Side-chain changes in a nanobody designed against ribosomal protein bS20

The target was the bacterial small ribosomal subunit protein bS20: MANHPSALKRHRQSVKHRAQNIEMRAKVKAAIKKLKVAKKDDVANLLRQVSSLLHKAAQKGVIHKRNASRRISRLTKSTHKKAA

The starting nanobody, numbered sequentially along its chain: QVKLEESGGGLVQAGGSLRLSCAASERTVMRYEIAWFRQAPGAEREFVAVIFRFGGATYYADSVKGRFTISRDNAKVTVYLQMNNLKREDTAVYFCAVARPQASLGKPSEYAYWGQGTQVTVSS

Structure prediction before any mutation:
Amino acid sequence: MANHPSALKRHRQSVKHRAQNIEMRAKVKAAIKKLKVAKKDDVANLLRQVSSLLHKAAQKGVIHKRNASRRISRLTKSTHKKAA
Amino acid sequence: QVKLEESGGGLVQAGGSLRLSCAASERTVMRYEIAWFRQAPGAEREFVAVIFRFGGATYYADSVKGRFTISRDNAKVTVYLQMNNLKREDTAVYFCAVARPQASLGKPSEYAYWGQGTQVTVSS
Repeated sequence: MANHPSALKRHRQSVKHRAQNIEMRAKVKAAIKKLKVAKKDDVANLLRQVSSLLHKAAQKGVIHKRNASRRISRLTKSTHKKAA
Repeated sequence: QVKLEESGGGLVQAGGSLRLSCAASERTVMRYEIAWFRQAPGAEREFVAVIFRFGGATYYADSVKGRFTISRDNAKVTVYLQMNNLKREDTAVYFCAVARPQASLGKPSEYAYWGQGTQVTVSS
């Protein structure tokens, strides 16, 4: 007979993962939006926050690691263009 | 405990280049934001550049943007500052520093560990 407690545990973890993935994507989107309109004084700290969120998202498999790296690179270059 | 040692400073003519190194005593230092600051005589420490923990993200003060590049070599437990097209106003003691968690990255008071500094002097 199959082990029902093990199957139930895997199901609970799967539901929790999907909910965490949705929340993580929302956090990333919100942080990127903030960074794009940020005042100069806030750019460094917001870029730090976005890079941390993208890294965490890649670690959890919410986004591919190569995608996270590409987005961090693009955002970094964008912040370099904001000042003379 | 955690020690940071800057090296690579010296005397250079305007328009010249130097590469500064910041060697860390513990590999765990590479898990944090690491910044370069500089201090001219009689002035407060001034933010120069920071490299973030993840993805190679970086940020530069306007005065050095396009001329300086911060980078990290995790294998050598070292952070670098490549300084090109040096100007007289770049003359200062340069310090590397490790940011506290959630620090405001432009403020020296938000950094936990500092190196002893290395002198950079740019002559006319």

All structures and binding outcomes here are computational predictions, and none came from an assay.

The first candidate combined Phe52Leu in CDR2 with Leu105Val in CDR3. The predicted effect on binding, judged against the starting design, was a reduction. The binder's Phe52 had packed against target Ala44, Leu47 and Arg48, while its Leu105 lay against Arg48 and hydrogen-bonded through its backbone to target Asn45. Smaller side chains may have covered this helix less well, but the candidate could not be placed reliably on the target. The starting design remained the template, the best so far and the basis for the next change.

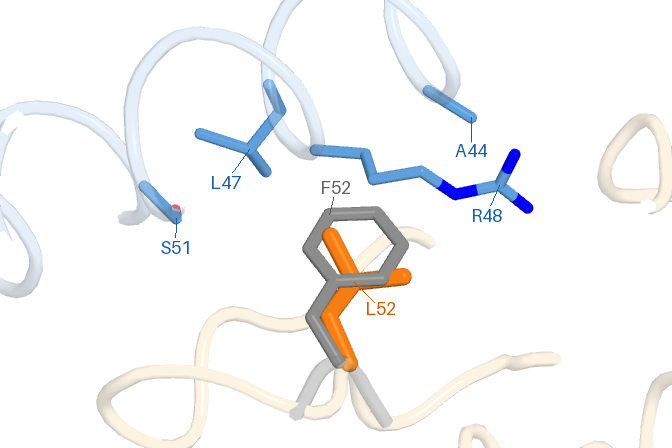
Phe52Leu beside target Ala44, Leu47, Arg48 and Ser51, with the old side chain in gray, the new one in orange and the target's residues in blue. Dashes in these pictures mark polar contacts in a single prediction; the text goes by what most predictions agree on, which may be fewer bonds.

With Ser104Arg in CDR3, predicted binding improved. Ser104 had only grazed target Asn45, and the arginine found no lasting partner, while the binder's neighboring Leu105 traded its packing on target Arg48 for Ala44. The loop may have settled differently, but the contacts did not explain the gain. This candidate became the template.

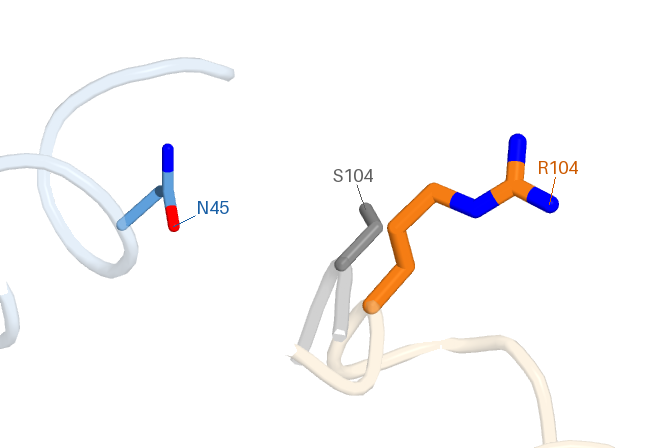
Ser104Arg near target Asn45.

For Leu105Tyr with Gly106Leu, both in CDR3, the model expected binding to rise. Leu105 had rested on target Ala44, whereas Tyr105 only brushed Asp41. Leu106 took over Ala44, from a position where glycine had made no stable contact. The binder's Arg104 now packed on target Asn45, and its Glu33 in CDR1 stopped packing on Arg48. A leucine suits the small nonpolar surface of an alanine, though neither change could be credited alone. Both were carried into the template.

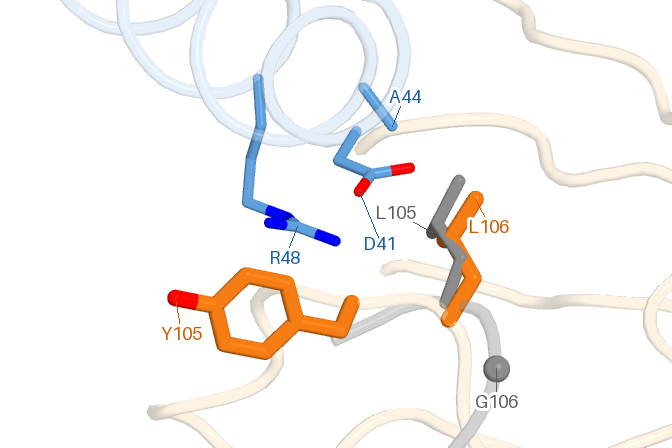
Leu105Tyr and Gly106Leu near target Asp41, Ala44 and Arg48, with the old binder laid onto the new pose.

In this model, Tyr59Asn in CDR2 appeared to leave the nanobody much worse at binding the target. The tyrosine had spanned target Val43, Ala44 and Thr79, reaching two helices, and the asparagine variant had no dependable pose. A short polar amide was probably a poor substitute for a broad ring on this largely nonpolar patch. Tyr59 was kept.

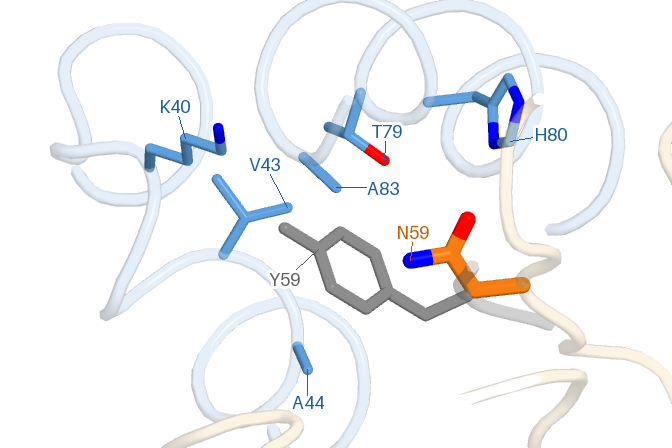
Tyr59Asn with target Lys40, Val43, Ala44, Thr79, His80 and Ala83.

Predicted binding with Phe54Asn in CDR2 and Leu106Phe in CDR3 worsened sharply. Phe54 had covered target Ser51, Ser52 and His55. Asn54 still met Ser52 and His55 and formed a hydrogen bond from its backbone to Ser51, but it offered less surface. Phe106 did not keep the leucine's hold on target Ala44, and the binder's Arg104 came away from Asn45. Either change could have been responsible, and neither was adopted.

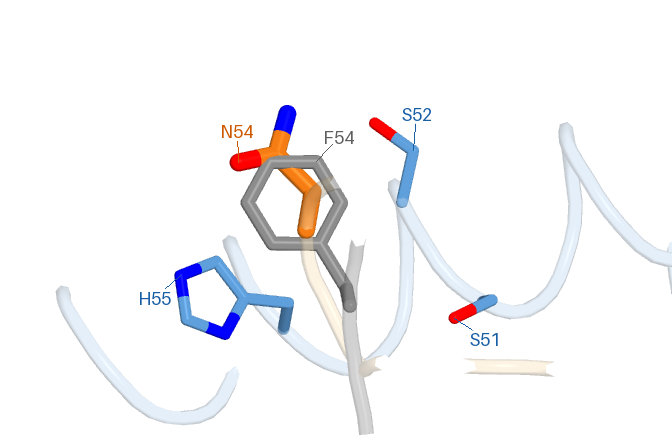
Phe54Asn beside target Ser51, Ser52 and His55.

The modelled effect of Tyr111Phe in CDR3 was a large reduction in binding. Tyr111 had made only glancing contact with target Arg48. Phenylalanine lost even that, although the binder's Glu33 regained its packing on the arginine. The missing hydroxyl may have helped organize the loop or the polar surroundings of Arg48, but the contacts did not account for so large a drop. The tyrosine stayed.

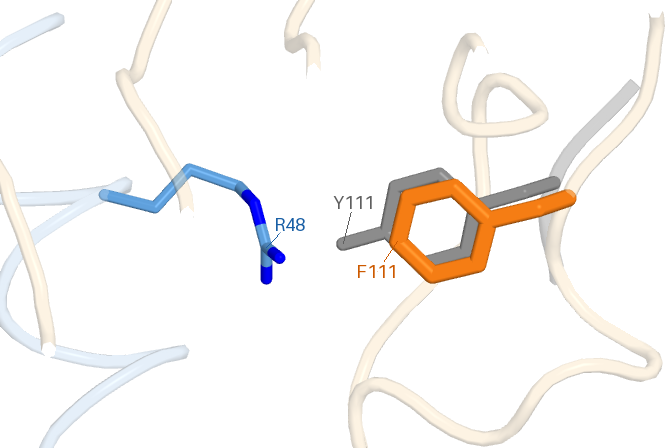
Tyr111Phe near target Arg48.

With Tyr105Thr, computed binding was essentially unaffected. The slight contact of Tyr105 with target Asp41 gave way to a hydrogen bond from the backbone of Thr105 to target Arg48, while the binder's Arg104 stopped packing on Asn45. These shifts may have offset each other, and a ring seemed unnecessary at this position. The template did not change.

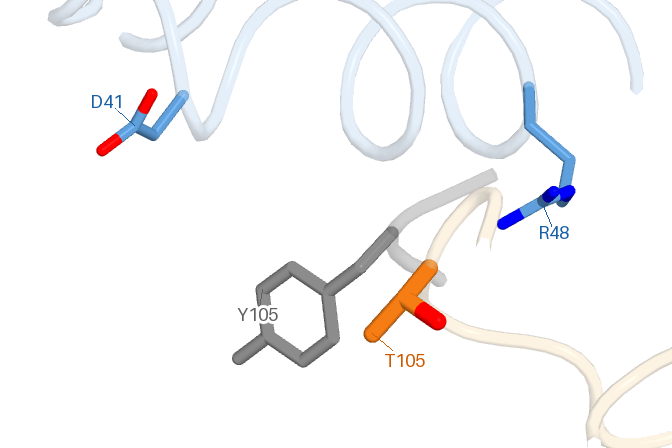
Tyr105Thr with target Asp41 and Arg48.

For Phe52Glu with Gly55Trp, both in CDR2, the model expected binding to fall steeply. Glu52 hydrogen-bonded to target Ser51 but gave up the packing on Ala44, Leu47 and Arg48. Gly55 had just skimmed target Ile72, whereas the tryptophan lay against Ser51, Leu54, His55, Ala58, Ala68, Ser69 and Ile72 and hydrogen-bonded to the backbone of Ser51. Meanwhile the binder's Ala57 left target Leu47, its Thr58 lost a hydrogen bond to His80, and its Tyr59 left Ala44. A charge beside a nonpolar patch, a bulky ring displacing the loop, or both could have outweighed the new contacts. The pair was dropped.

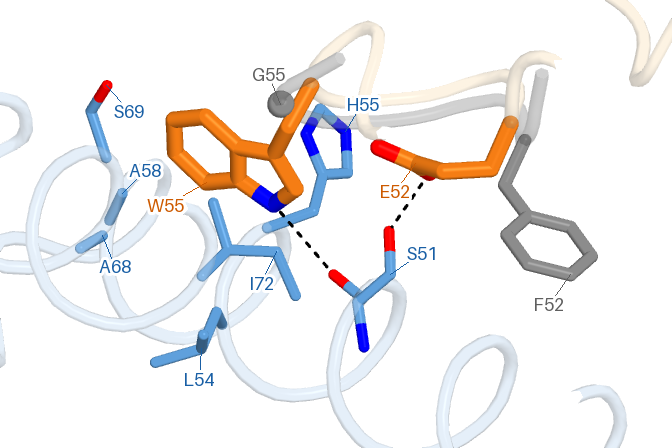
Gly55Trp and Phe52Glu, shown with target Ser51, Leu54, His55, Ala58, Ala68, Ser69 and Ile72.

In the model, Leu106Met appeared to leave the nanobody worse at binding. Methionine packed on target Ala44 just as leucine had, so the contacts gave no clear reason. The more compact, less flexible leucine may simply have fitted better, and it was retained.

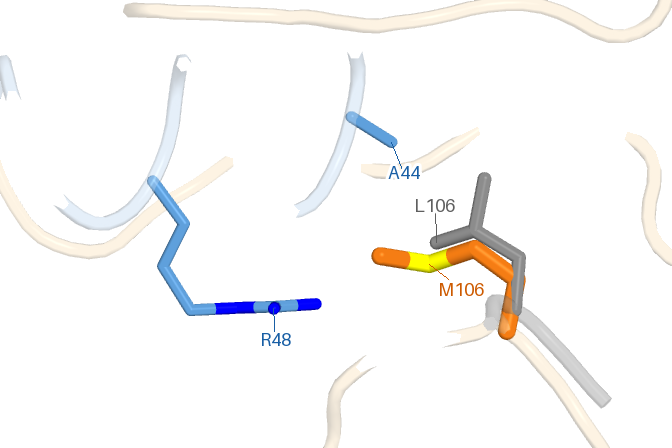
Leu106Met beside target Ala44 and Arg48.

Binding with Phe52Ile and Tyr105Glu was predicted to worsen greatly. Ile52 kept target Leu47 and Arg48 but no longer reached Ala44, and Glu105 exchanged a faint contact with target Asp41 for an equally faint one with Arg48. The binder's Tyr59 gained packing on Leu47 and its Tyr111 a hydrogen bond to Arg48, but its Ala57 lost Leu47 and its Arg104 lost Asn45. The shorter reach of isoleucine was a plausible cause, though the added negative charge could also have contributed. Neither change was kept.

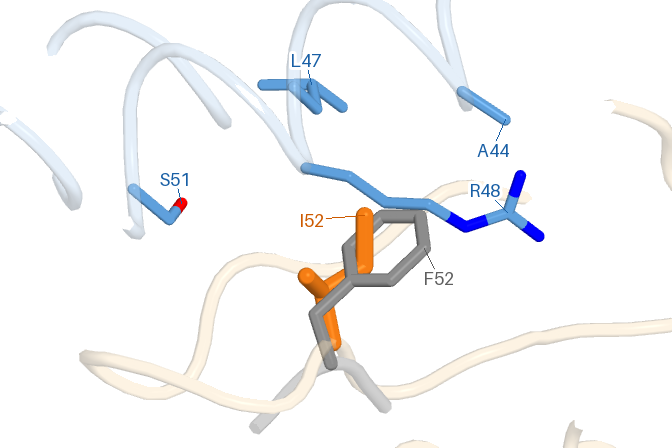
Phe52Ile with target Ala44, Leu47, Arg48 and Ser51.

The predicted effect of Arg104Lys on binding, judged against the template, was neutral. Lysine packed on target Asn45 as arginine had, which suggested that either long, positively charged side chain could serve. Arg104 remained in the template.

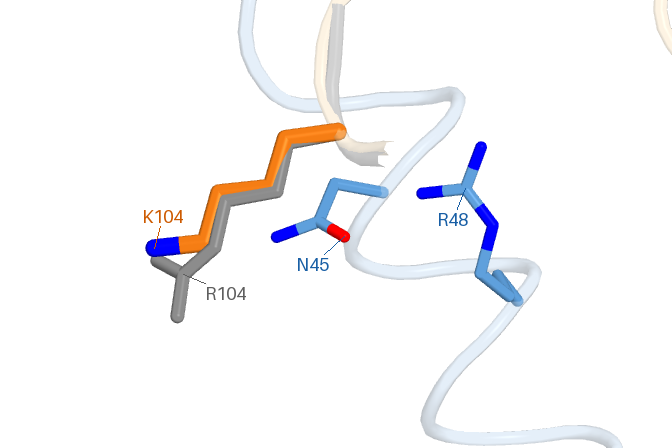
Arg104Lys beside target Asn45 and Arg48.

With Ala57Leu in CDR2 and Arg104Gln in CDR3, modelled binding suffered badly. Ala57 had sat against target Leu47 and Arg104 against Asn45, but the candidate's position on the target was too uncertain to assign new contacts. Leucine may have crowded a space suited to a methyl group, and glutamine removed a positive charge. Their effects could not be separated, and both were discarded.

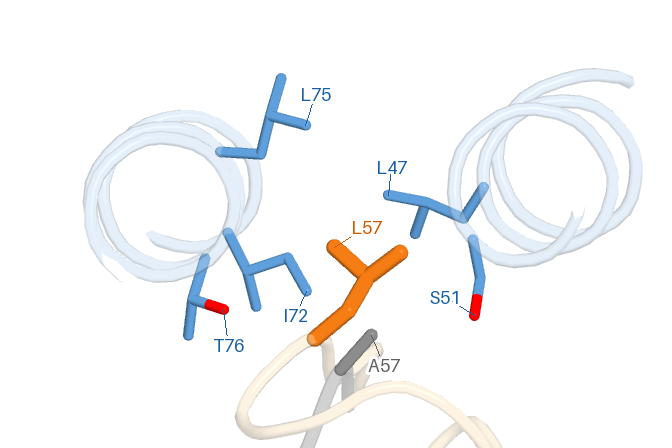
Ala57Leu with target Leu47, Ser51, Ile72, Leu75 and Thr76.

For Leu106Phe alone, the model expected binding to fall. The ring again failed to keep the leucine's contact with target Ala44. Together with the methionine result, this suggested that shape mattered here as well as nonpolar character. The loss was smaller than when Phe54Asn came with it, implying that the asparagine had carried a cost of its own. Leu106 stayed.

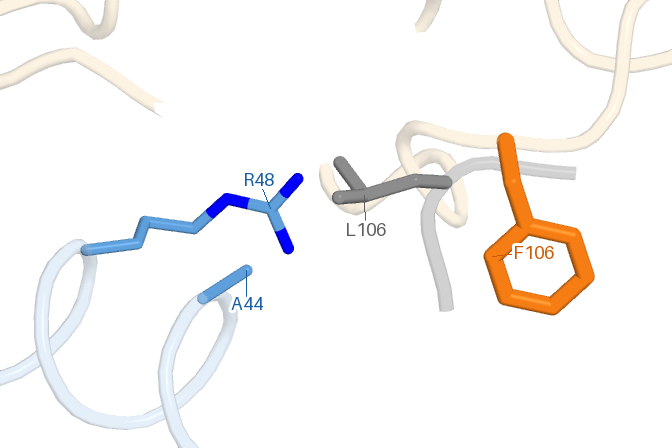
Leu106Phe near target Ala44 and Arg48.

In this model, Phe52Gln appeared to leave the nanobody far worse at binding. The phenylalanine's packing on target Ala44, Leu47 and Arg48 gave way to no trustworthy pose at all. As a lone change, it suggested that this site needed a nonpolar side chain to cover the alanine, the leucine and the hydrocarbon stem of the arginine. Phe52 was kept.

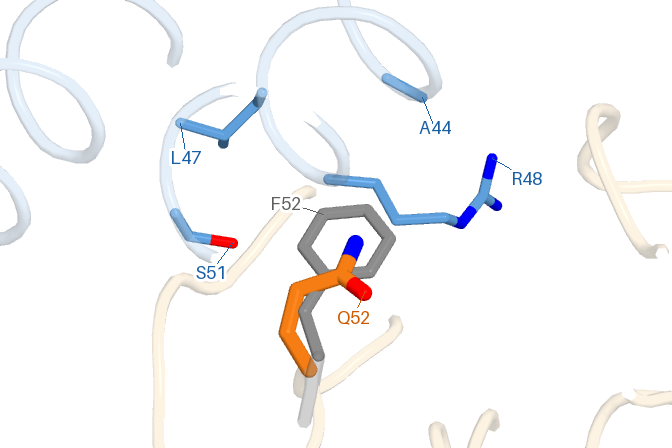
Phe52Gln with target Ala44, Leu47, Arg48 and Ser51, the variant laid onto the earlier design's pose.

Predicted binding with Phe52Met and Thr58Tyr, both in CDR2, held about level. Methionine preserved the packing on target Ala44, Leu47 and Arg48. Tyr58 replaced the threonine's hydrogen bonding to target His80 with packing on Thr76 and His80. In the binder's framework, Tyr60 gained a hydrogen bond from its backbone to His80, and Lys65 packed on the same histidine. A long nonpolar chain thus seemed able to stand in for the ring at 52, although Tyr58 might have masked a cost. The template stood.

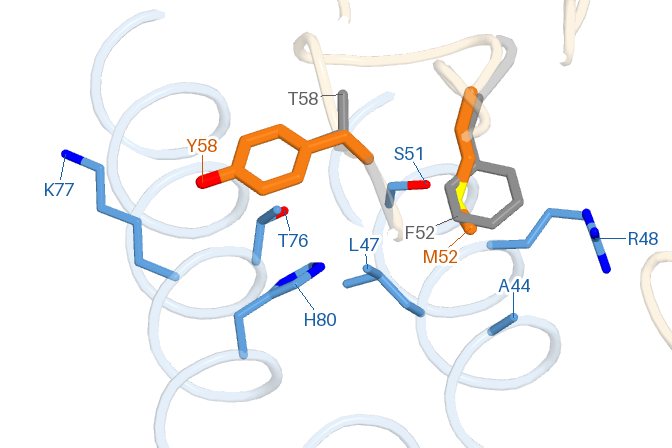
Phe52Met and Thr58Tyr with target Ala44, Leu47, Arg48, Ser51, Thr76, Lys77 and His80.

The computed effect of Arg104Glu on binding was a large reduction. Glutamate only grazed target Asn45, where arginine had packed, and the binder's Glu33 resumed packing on Arg48. Since lysine had been tolerated and serine had fared worse than arginine, length and positive charge probably both helped here, even though the target is rich in basic residues. No direct charge pairing explained that preference. The change was not adopted.

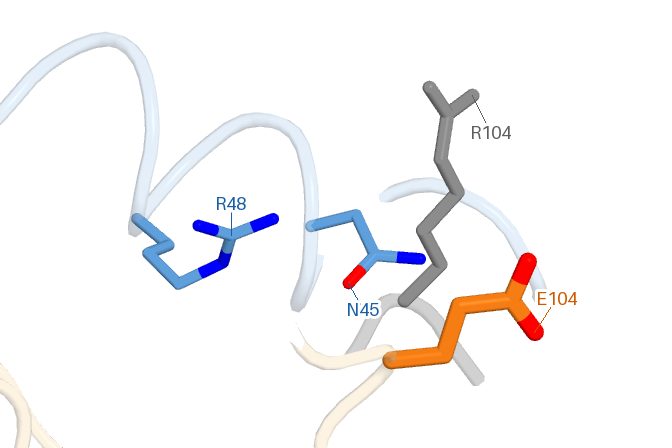
Arg104Glu near target Asn45 and Arg48.

The best design overall was the third candidate, carrying Ser104Arg, Leu105Tyr and Gly106Leu. It was predicted to bind far better than the starting design, with a confidently modelled interface.

Its sequence was: QVKLEESGGGLVQAGGSLRLSCAASERTVMRYEIAWFRQAPGAEREFVAVIFRFGGATYYADSVKGRFTISRDNAKVTVYLQMNNLKREDTAVYFCAVARPQARYLKPSEYAYWGQGTQVTVSS

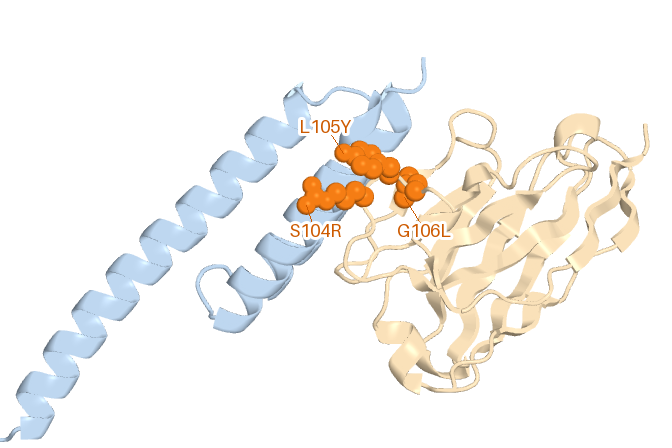
The final complex, with the target in pale blue, the binder in pale orange and the side chains that differ from the start as orange spheres.

On this target, the predictions favored nonpolar cover of the helix face bearing Val43, Ala44, Leu47 and Arg48. In CDR2, that meant phenylalanine or possibly methionine at 52 and tyrosine at 59, with Phe54 over target Ser51, Ser52 and His55. In CDR3, they favored leucine at 106 against target Ala44, arginine or lysine at 104 against Asn45, and the hydroxyl-bearing Tyr111, while 105 accepted tyrosine or threonine. Polar contacts completed the modelled interface: the binder's Glu33 and Asp62 formed salt bridges to target Arg48 and Lys40, the backbone of its Ala103 hydrogen-bonded to Arg48, and its Thr58 to His80. These were not tested one by one.

The predictions disfavored polar amides at binder positions 52 and 59 and probably 54, glutamate at 104, methionine or phenylalanine at 106, and phenylalanine at 111. Leucine, isoleucine or glutamate at 52 and added bulk at 55 or 57 also warranted caution, though each was seen only alongside another change. Throughout, preserving the packing around target Ala44 and Leu47 appeared to matter more than adding contacts elsewhere.